The target was a chitooligosaccharide deacetylase from Alphaproteobacteria, possibly just one domain of it. Its site was formed mostly by loops, with exposed aromatic side chains among charged ones.

The target sequence: MRRLTISFDNGPTPGDTEKVLDALASRDVLASFFVVGDEMAKPGARETLERVHAAGHWLCNHTLTHGAPLGRDEDAARVAREIGMAQDLLGPLSHPDRFFRPNGEGHFGKHLLSAAAVAYLAAGGYTVVTWNNVPGDWIEPRDAWPDRALATMENQAWSLLVIHDFLVGPMADTLTRFIDTARARGFEIVQDFPPSCTPMVRGTCGAHIVDVAMIEAAP

The starting design, a 69-residue minibinder: MLESIKKNIKELEALKEDGDKSRVNMKLSQIREYFYFYMGDFIPSEDMDDDEFYAFLMNFDFEEYFKNR

This is the structural model for those sequences.
Amino acid sequence: MRRLTISFDNGPTPGDTEKVLDALASRDVLASFFVVGDEMAKPGARETLERVHAAGHWLCNHTLTHGAPLGRDEDAARVAREIGMAQDLLGPLSHPDRFFRPNGEGHFGKHLLSAAAVAYLAAGGYTVVTWNNVPGDWIEPRDAWPDRALATMENQAWSLLVIHDFLVGPMADTLTRFIDTARARGFEIVQDFPPSCTPMVRGTCGAHIVDVAMIEAAP
Amino acid sequence: MLESIKKNIKELEALKEDGDKSRVNMKLSQIREYFYFYMGDFIPSEDMDDDEFYAFLMNFDFEEYFKNR
């Protein structure tokens, strides 16, 4: 069974996020939202987060500022600010598995996490979530990403899609058409994450952690 | 490709003028991905911090780069 997990990075974006919620609800799809602390602190964001949570979607940590990837230095204070303060802002709205997605500047590699970040995440019982399908919903024309997403999905047993609610929301019909097409092609849409995209589960590192962190062996 | 990167750079400039730091960070990340996947023979961002990368983007000749590609 080919599977698709839909996730959104960089929210909450009051207005746009709700348009995404409406589109997902119209198709009975549950997703995950990896939110940025500085966006969570903006006016109206708290109400938006509450709506995401109440609709059954997962709220997940995407750093405080979406700044430099955490693997660029071993600054433990920066790790605590970028991960910990964003988690504090989520508070009880956070999924209990403490999902965290690092900023990778669009590509995969050891730059995602420092050894300090891995230690922090492990001690805090986090589940690290990466990705395997980024179709570029910022690429013109902005409604063309579904073809790229679908093409990648055809090569994967379980696709973890990353799109952005502030880009998709203004074109929410694109999302509903994408969902309909994916289902018509036989993909099952699920909320869970592929094991290949969870290099740390509730603080326990898997073998894949060395692919996304500045370490040579799983701790 | 050229049209898309120019639009994203214009959006970046607008976000910078508005002082929206997190959105600037997000847009820079998206543009860095552009270099990685679509300009892969030229990846200037690995050694540049965001201020350096922004300055680079403001001075890079995208017209010349795409002219022969």

Every structure and binding outcome here came from computation, and none was measured.

The binder's first helix lay against target Trp138, Glu140 and Arg142. Its second ran from target Glu39 and His66, past Trp138, to His107. All replacements were in the binder, each round starting from the best design so far.

Round one made Asn25→Ser, Gln30→Arg and Tyr36→Leu, and the predicted result was a large loss. Asn25 had hydrogen-bonded to the backbone of target Thr65, while Gln30 and Tyr36 had rested on target Trp138 and His107. The variant had no reliable placement, so its contacts could not be read.

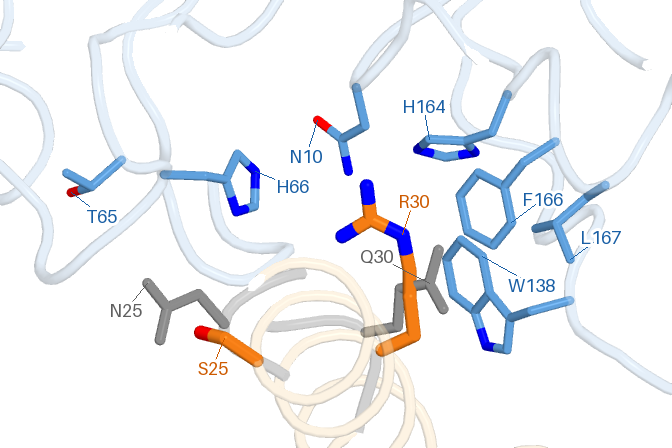
Gln30→Arg and Asn25→Ser near target Thr65, His66 and Trp138, with old side chains gray, new ones orange and target residues blue. Each close-up shows one of several predicted models, with close polar atoms joined by dashes; the text follows the consensus of the predictions, so the two can differ.

Under Gln30→Tyr, Tyr36→Asn and Tyr38→Phe, in round two, predicted binding was strongly disfavoured. Tyr30 added a hydrogen bond to the backbone of target Trp138, Asn36 added one to His107, and Phe38 stayed on Ile139. But binder Ser4 and Lys7 stopped packing against target Glu140, which may have outweighed those additions.

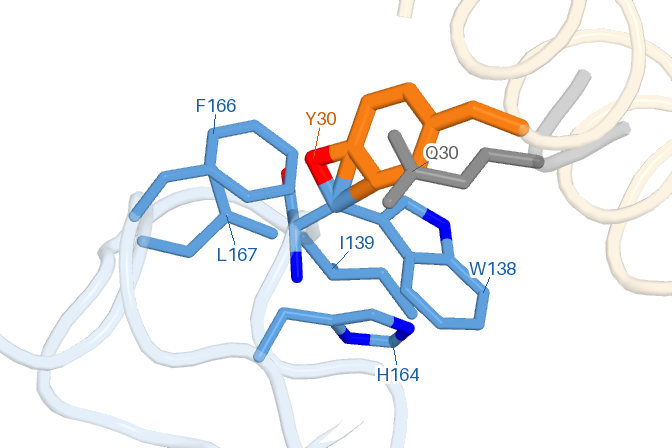
Gln30→Tyr beside target Trp138, His164 and Phe166.

Round three, Lys7→Leu, Ser29→Arg and Asp50→Glu, was judged a far worse binder in the model, with no dependable pose. Leucine could not keep Lys7's salt bridge to target Glu140, and arginine may have been too large where Ser29 had hydrogen-bonded to target Asn103.

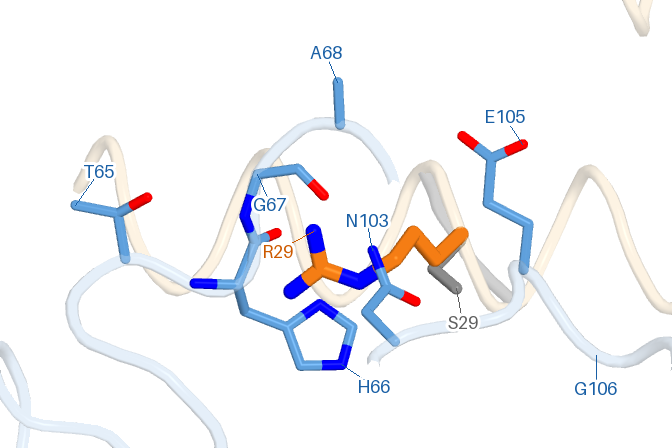
Ser29→Arg, overlaid on the earlier pose, near target His66, Asn103 and Glu105.

When round four introduced Met26→His, Arg32→Tyr and Tyr38→Ile, the predicted complex was much weaker and its arrangement uncertain. Met26 had nestled among target Asn10, Val36, Glu39 and His66, where a rigid, polar ring perhaps fitted poorly.

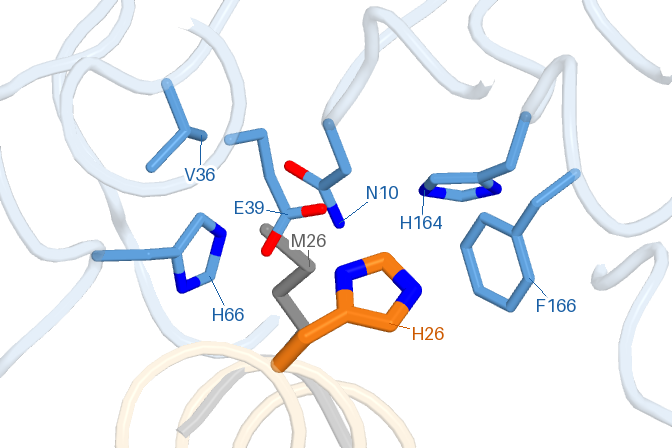
Met26→His, overlaid on the earlier pose, among target Asn10, Val36, Glu39 and His66.

For round five, Arg23→Tyr, Met26→Tyr and Lys27→Ile, the prediction was a large loss. No trustworthy pose emerged. Another ring had displaced the flexible Met26, and tyrosine could not supply Arg23's salt bridge to target Glu39.

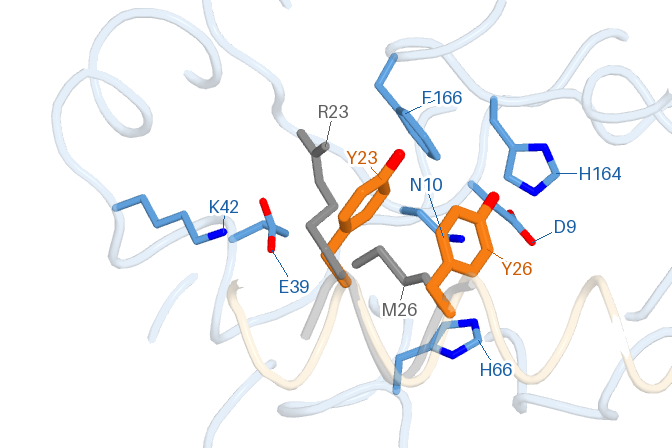
Met26→Tyr and Arg23→Tyr, overlaid on the earlier pose, near target Glu39, His66 and Phe166.

With Lys7→Glu, Asn8→Gln and Ser29→Thr in round six, modelled binding was disfavoured. The charge reversal removed the salt bridge to target Glu140, and binder Ser4 let go of that residue too. Gln8 lost the backbone hydrogen bond to target Trp138, while Thr29 traded the bond to Asn103 for packing against His66 and Glu105.

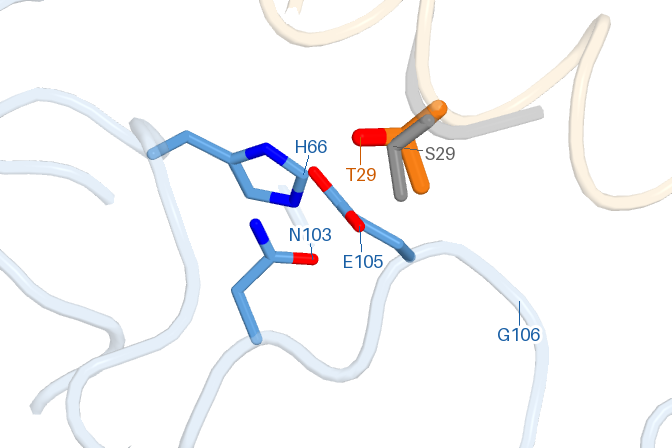
Ser29→Thr beside target His66, Asn103 and Glu105.

Round seven's Ser4→Leu, Glu11→Gln and Asn25→Thr gave far worse predicted binding and no settled placement. The original residues had all made polar links, to target Glu140, Arg142 and Thr65 respectively, and any might have mattered.

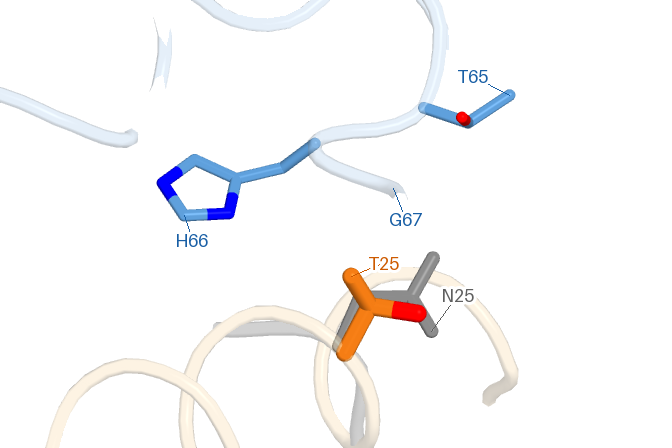
Asn25→Thr, overlaid on the earlier pose, near target Thr65, His66 and Gly67.

Once Ser22→Trp, Arg23→Lys and Glu46→Lys went in for round eight, the computed complex was much weaker, its pose unreliable. Little Ser22 had sat against target Asp38 and hydrogen-bonded to Glu39, so tryptophan may have been too bulky.

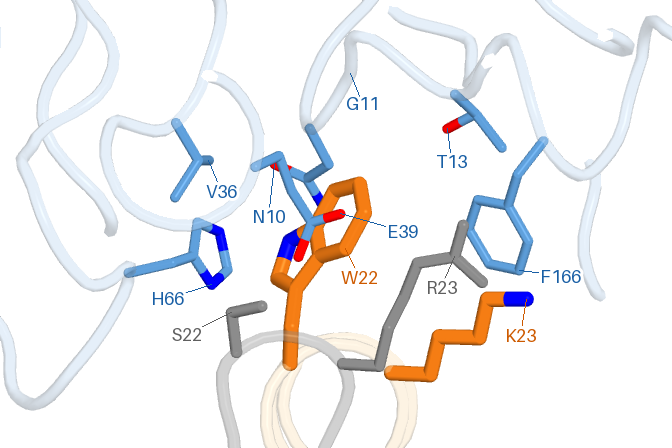
Ser22→Trp and Arg23→Lys near target Glu39, His66 and Phe166.

The prediction for round nine, Lys7→Arg, Glu11→Ser and Tyr34→Arg, was a large loss. The variant could not be placed with confidence. Serine lacked the charge that had paired Glu11 with target Arg142, and arginine removed an aromatic neighbour of target Trp138.

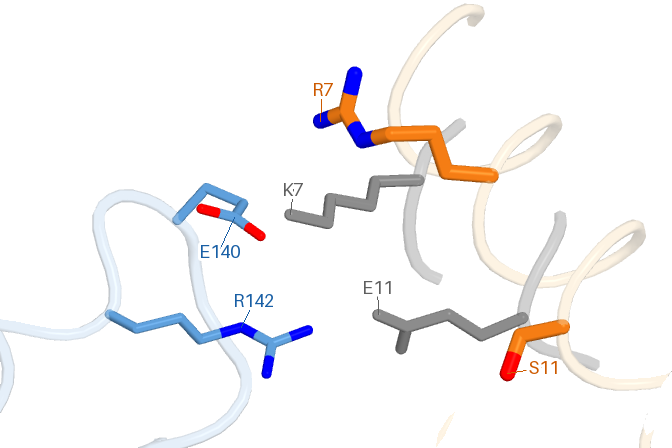
Lys7→Arg and Glu11→Ser near target Glu140 and Arg142.

Under Ile9→Val, Gln30→Phe and Glu33→Ala, in round ten, predicted binding was favoured. Gln30 had touched only target Trp138, whereas Phe30 also reached His164, Phe166 and Leu167, and its backbone hydrogen-bonded to Trp138. Ala33 stayed on Trp138 without a charge, and position 9 made no lasting contact. Better nonpolar packing was a plausible cause, though no replacement was isolated. All three were carried forward.

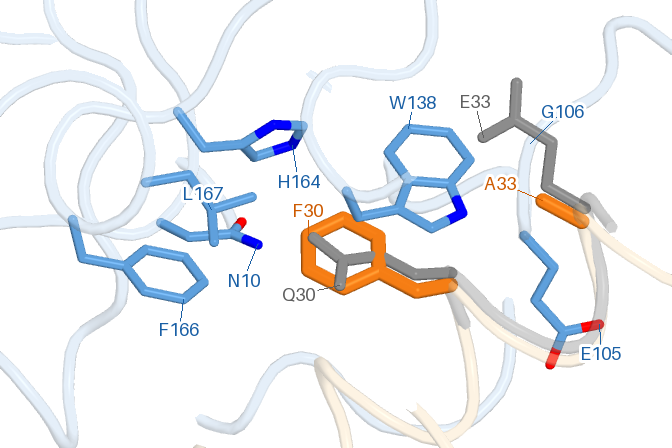
Gln30→Phe and Glu33→Ala near target Trp138, His164, Phe166 and Leu167.

Round eleven, Glu3→Lys, Tyr36→Arg and Ile43→Ala, was predicted to bind worse than the best design so far. Positions 3 and 43 had no lasting target contact, and Arg36 added a hydrogen bond to target His107. As in round two, however, binder Ser4 and Lys7 lost their packing on target Glu140.

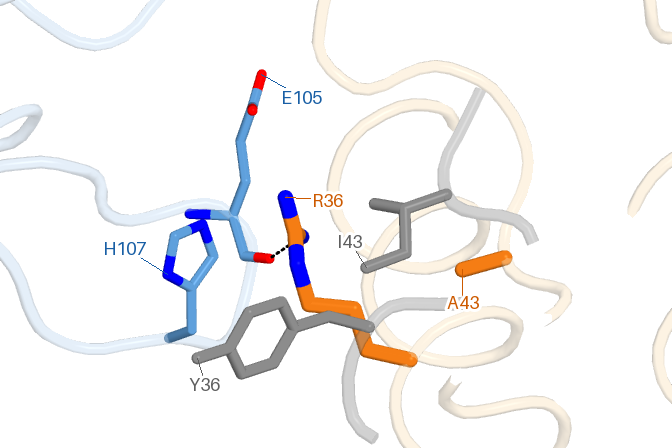
Tyr36→Arg and Ile43→Ala, with target Glu105 and His107.

When round twelve brought Lys27→Arg, Ala33→Ile and Tyr34→Trp, the modelled complex was weaker. Arg27 remained near the like charge of target Arg142, and Trp34 remained on Ile139. Ile33 added contact with target Glu105 and Gly106, but binder Phe30 lost its backbone bond to Trp138, perhaps because the helix had shifted.

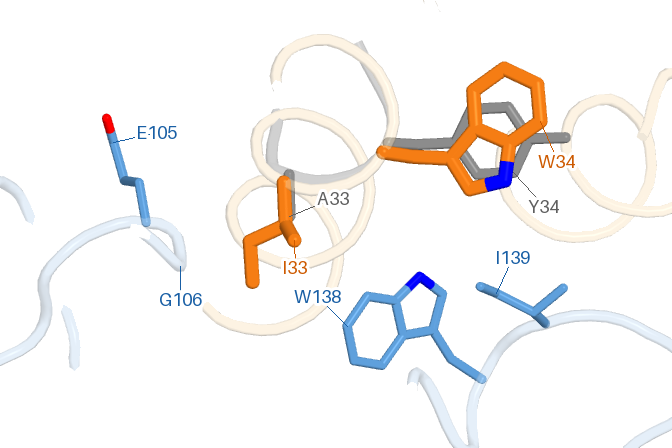
Ala33→Ile and Tyr34→Trp beside target Gly106, Trp138 and Ile139.

For Phe30→Met, Arg32→Trp and Ala33→Phe, in round thirteen, the prediction was a gain. Where Ala33 had met only target Trp138, Phe33 also covered Gly106, Val134 and Ile139, a largely nonpolar surface suited to a broad ring. Met30 kept the old contacts except Leu167. Trp32 packed on target Glu105 without the former salt bridge, and binder Asn8 gained a hydrogen bond to target Arg142. The credit could not be divided, and this became the best design so far.

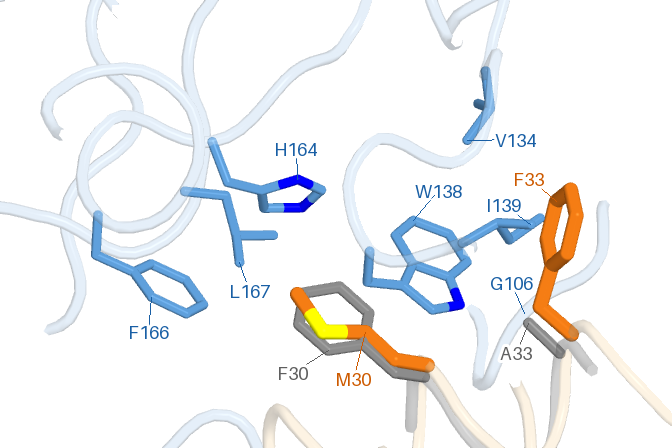
Phe30→Met and Ala33→Phe among target Val134, Trp138, Ile139 and Phe166.

With Lys7→Arg, Asn25→Arg and Tyr36→Arg in round fourteen, predicted binding was disfavoured. Arg7 kept lysine's contacts, and Arg25 added a salt bridge to target Asp38. Arg36 bonded to the backbone of target Glu105 but came near the like-charged Arg72. Meanwhile binder Ser29 lost target Asn103 and Phe33 lost Gly106, possibly the price of fitting longer side chains.

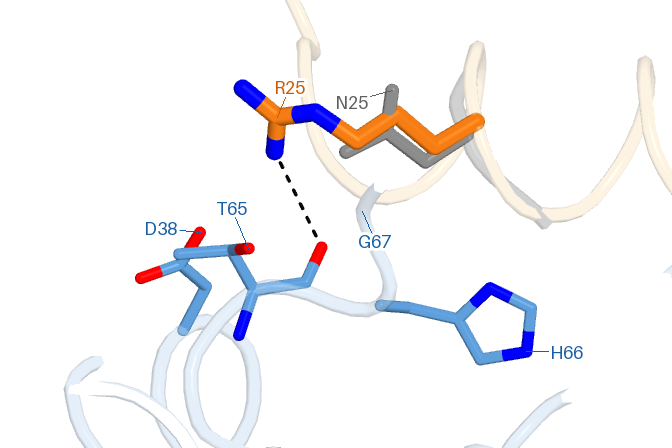
Asn25→Arg beside target Asp38, Thr65 and His66.

Round fifteen, Glu3→Lys, Asn25→Arg and Tyr36→Arg, was judged worse in predicted binding. Lys3 made no lasting contact, Arg25 again paired with target Asp38, and Arg36 hydrogen-bonded to Glu105 and His107. Binder Asn8 lost its bond to target Arg142, and Ser29 came off Glu105. The new polar links apparently did not compensate.

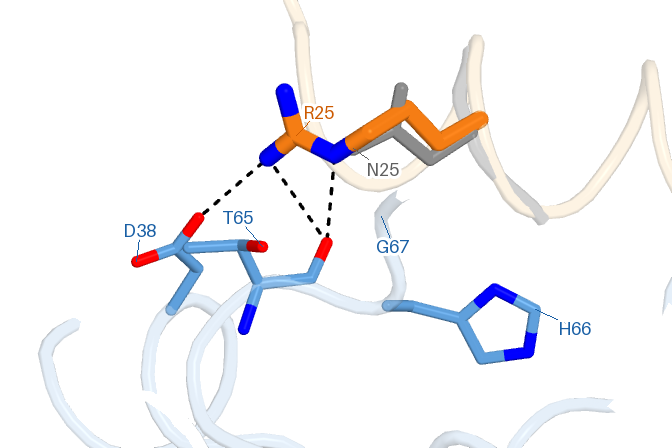
Asn25→Arg near target Asp38, Thr65 and Gly67.

When round sixteen combined Arg23→Lys, Asn25→Arg and Tyr36→Arg, the predicted complex was much weaker, with no credible pose. The two preceding variants had stayed in place with the same arginines at 25 and 36. That pointed tentatively to binder Arg23, whose packing on target Phe166 lysine may not have reproduced.

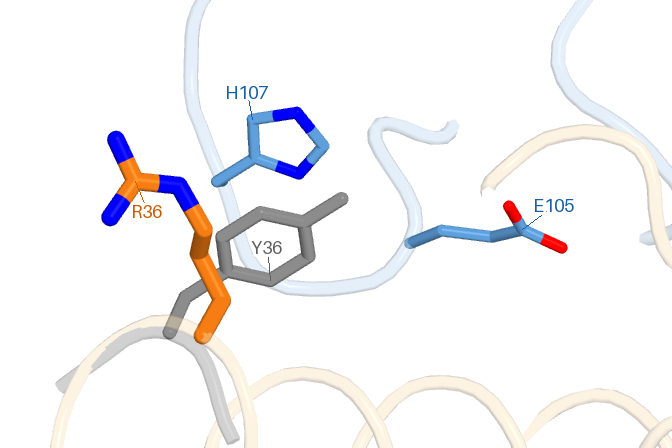
Tyr36→Arg, overlaid on the earlier pose, near target Glu105 and His107.

The prediction for round seventeen, Met1→Tyr, Lys27→Ser and Phe33→Ile, was a large loss. Tyr1 packed on target Ile139, and Ser27 removed a like charge near Arg142. But Ile33 no longer reached target Val134 or Ile139, and binder Asn8 lost its bond to Arg142. Isoleucine probably covered this surface less well than phenylalanine.

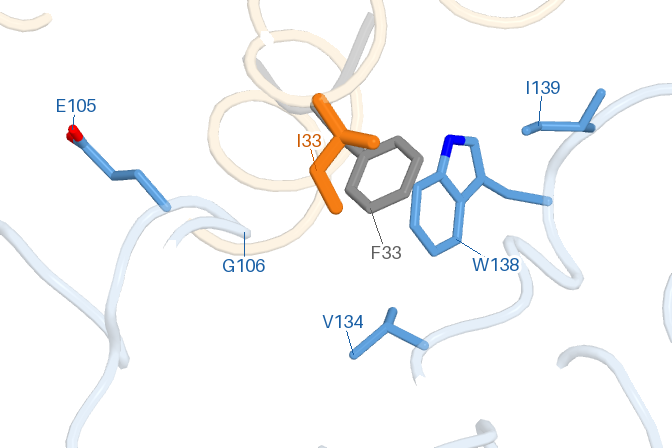
Phe33→Ile beside target Gly106, Val134, Trp138 and Ile139.

The best design overall came from round thirteen. It carried Ile9→Val, Gln30→Met, Arg32→Trp and Glu33→Phe, had a confidently modelled interface, and was predicted to bind far better than the start.

Its sequence: MLESIKKNVKELEALKEDGDKSRVNMKLSMIWFYFYFYMGDFIPSEDMDDDEFYAFLMNFDFEEYFKNR

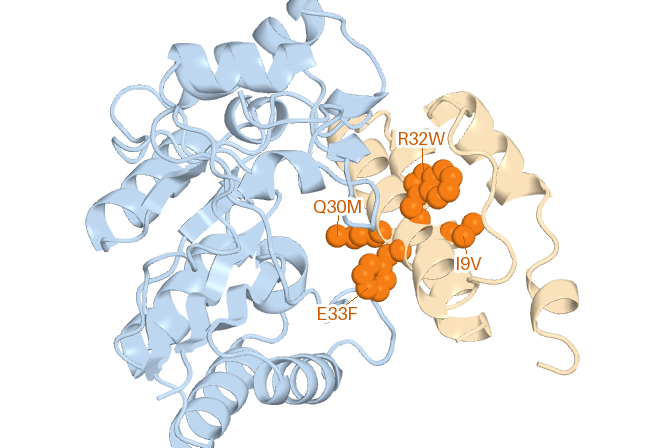
The final complex, with the target pale blue, the binder pale orange and side chains that differ from the start as orange spheres.

So what did this target want? Replacements always came in groups, which left the lessons tentative. The predictions favoured nonpolar packing around target Trp138: methionine or phenylalanine at binder position 30, reaching His164 and Phe166, and phenylalanine at 33, reaching Val134 and Ile139. They accepted tryptophan at 32 and favoured keeping the flexible Met26, the small Ser22 and Ser29, Asn25, Arg23 against target Phe166, and Tyr36 against His107. On the first helix, they favoured polar links from Ser4 and Lys7 to target Glu140, from Asn8 to Trp138 and Arg142, and from Glu11 to Arg142. They counted against variants with rings at 26, bulk at 22 or 29, lysine at 23, tyrosine or arginine at 30, or isoleucine at 33, and against new polar bonds won at the expense of existing contacts.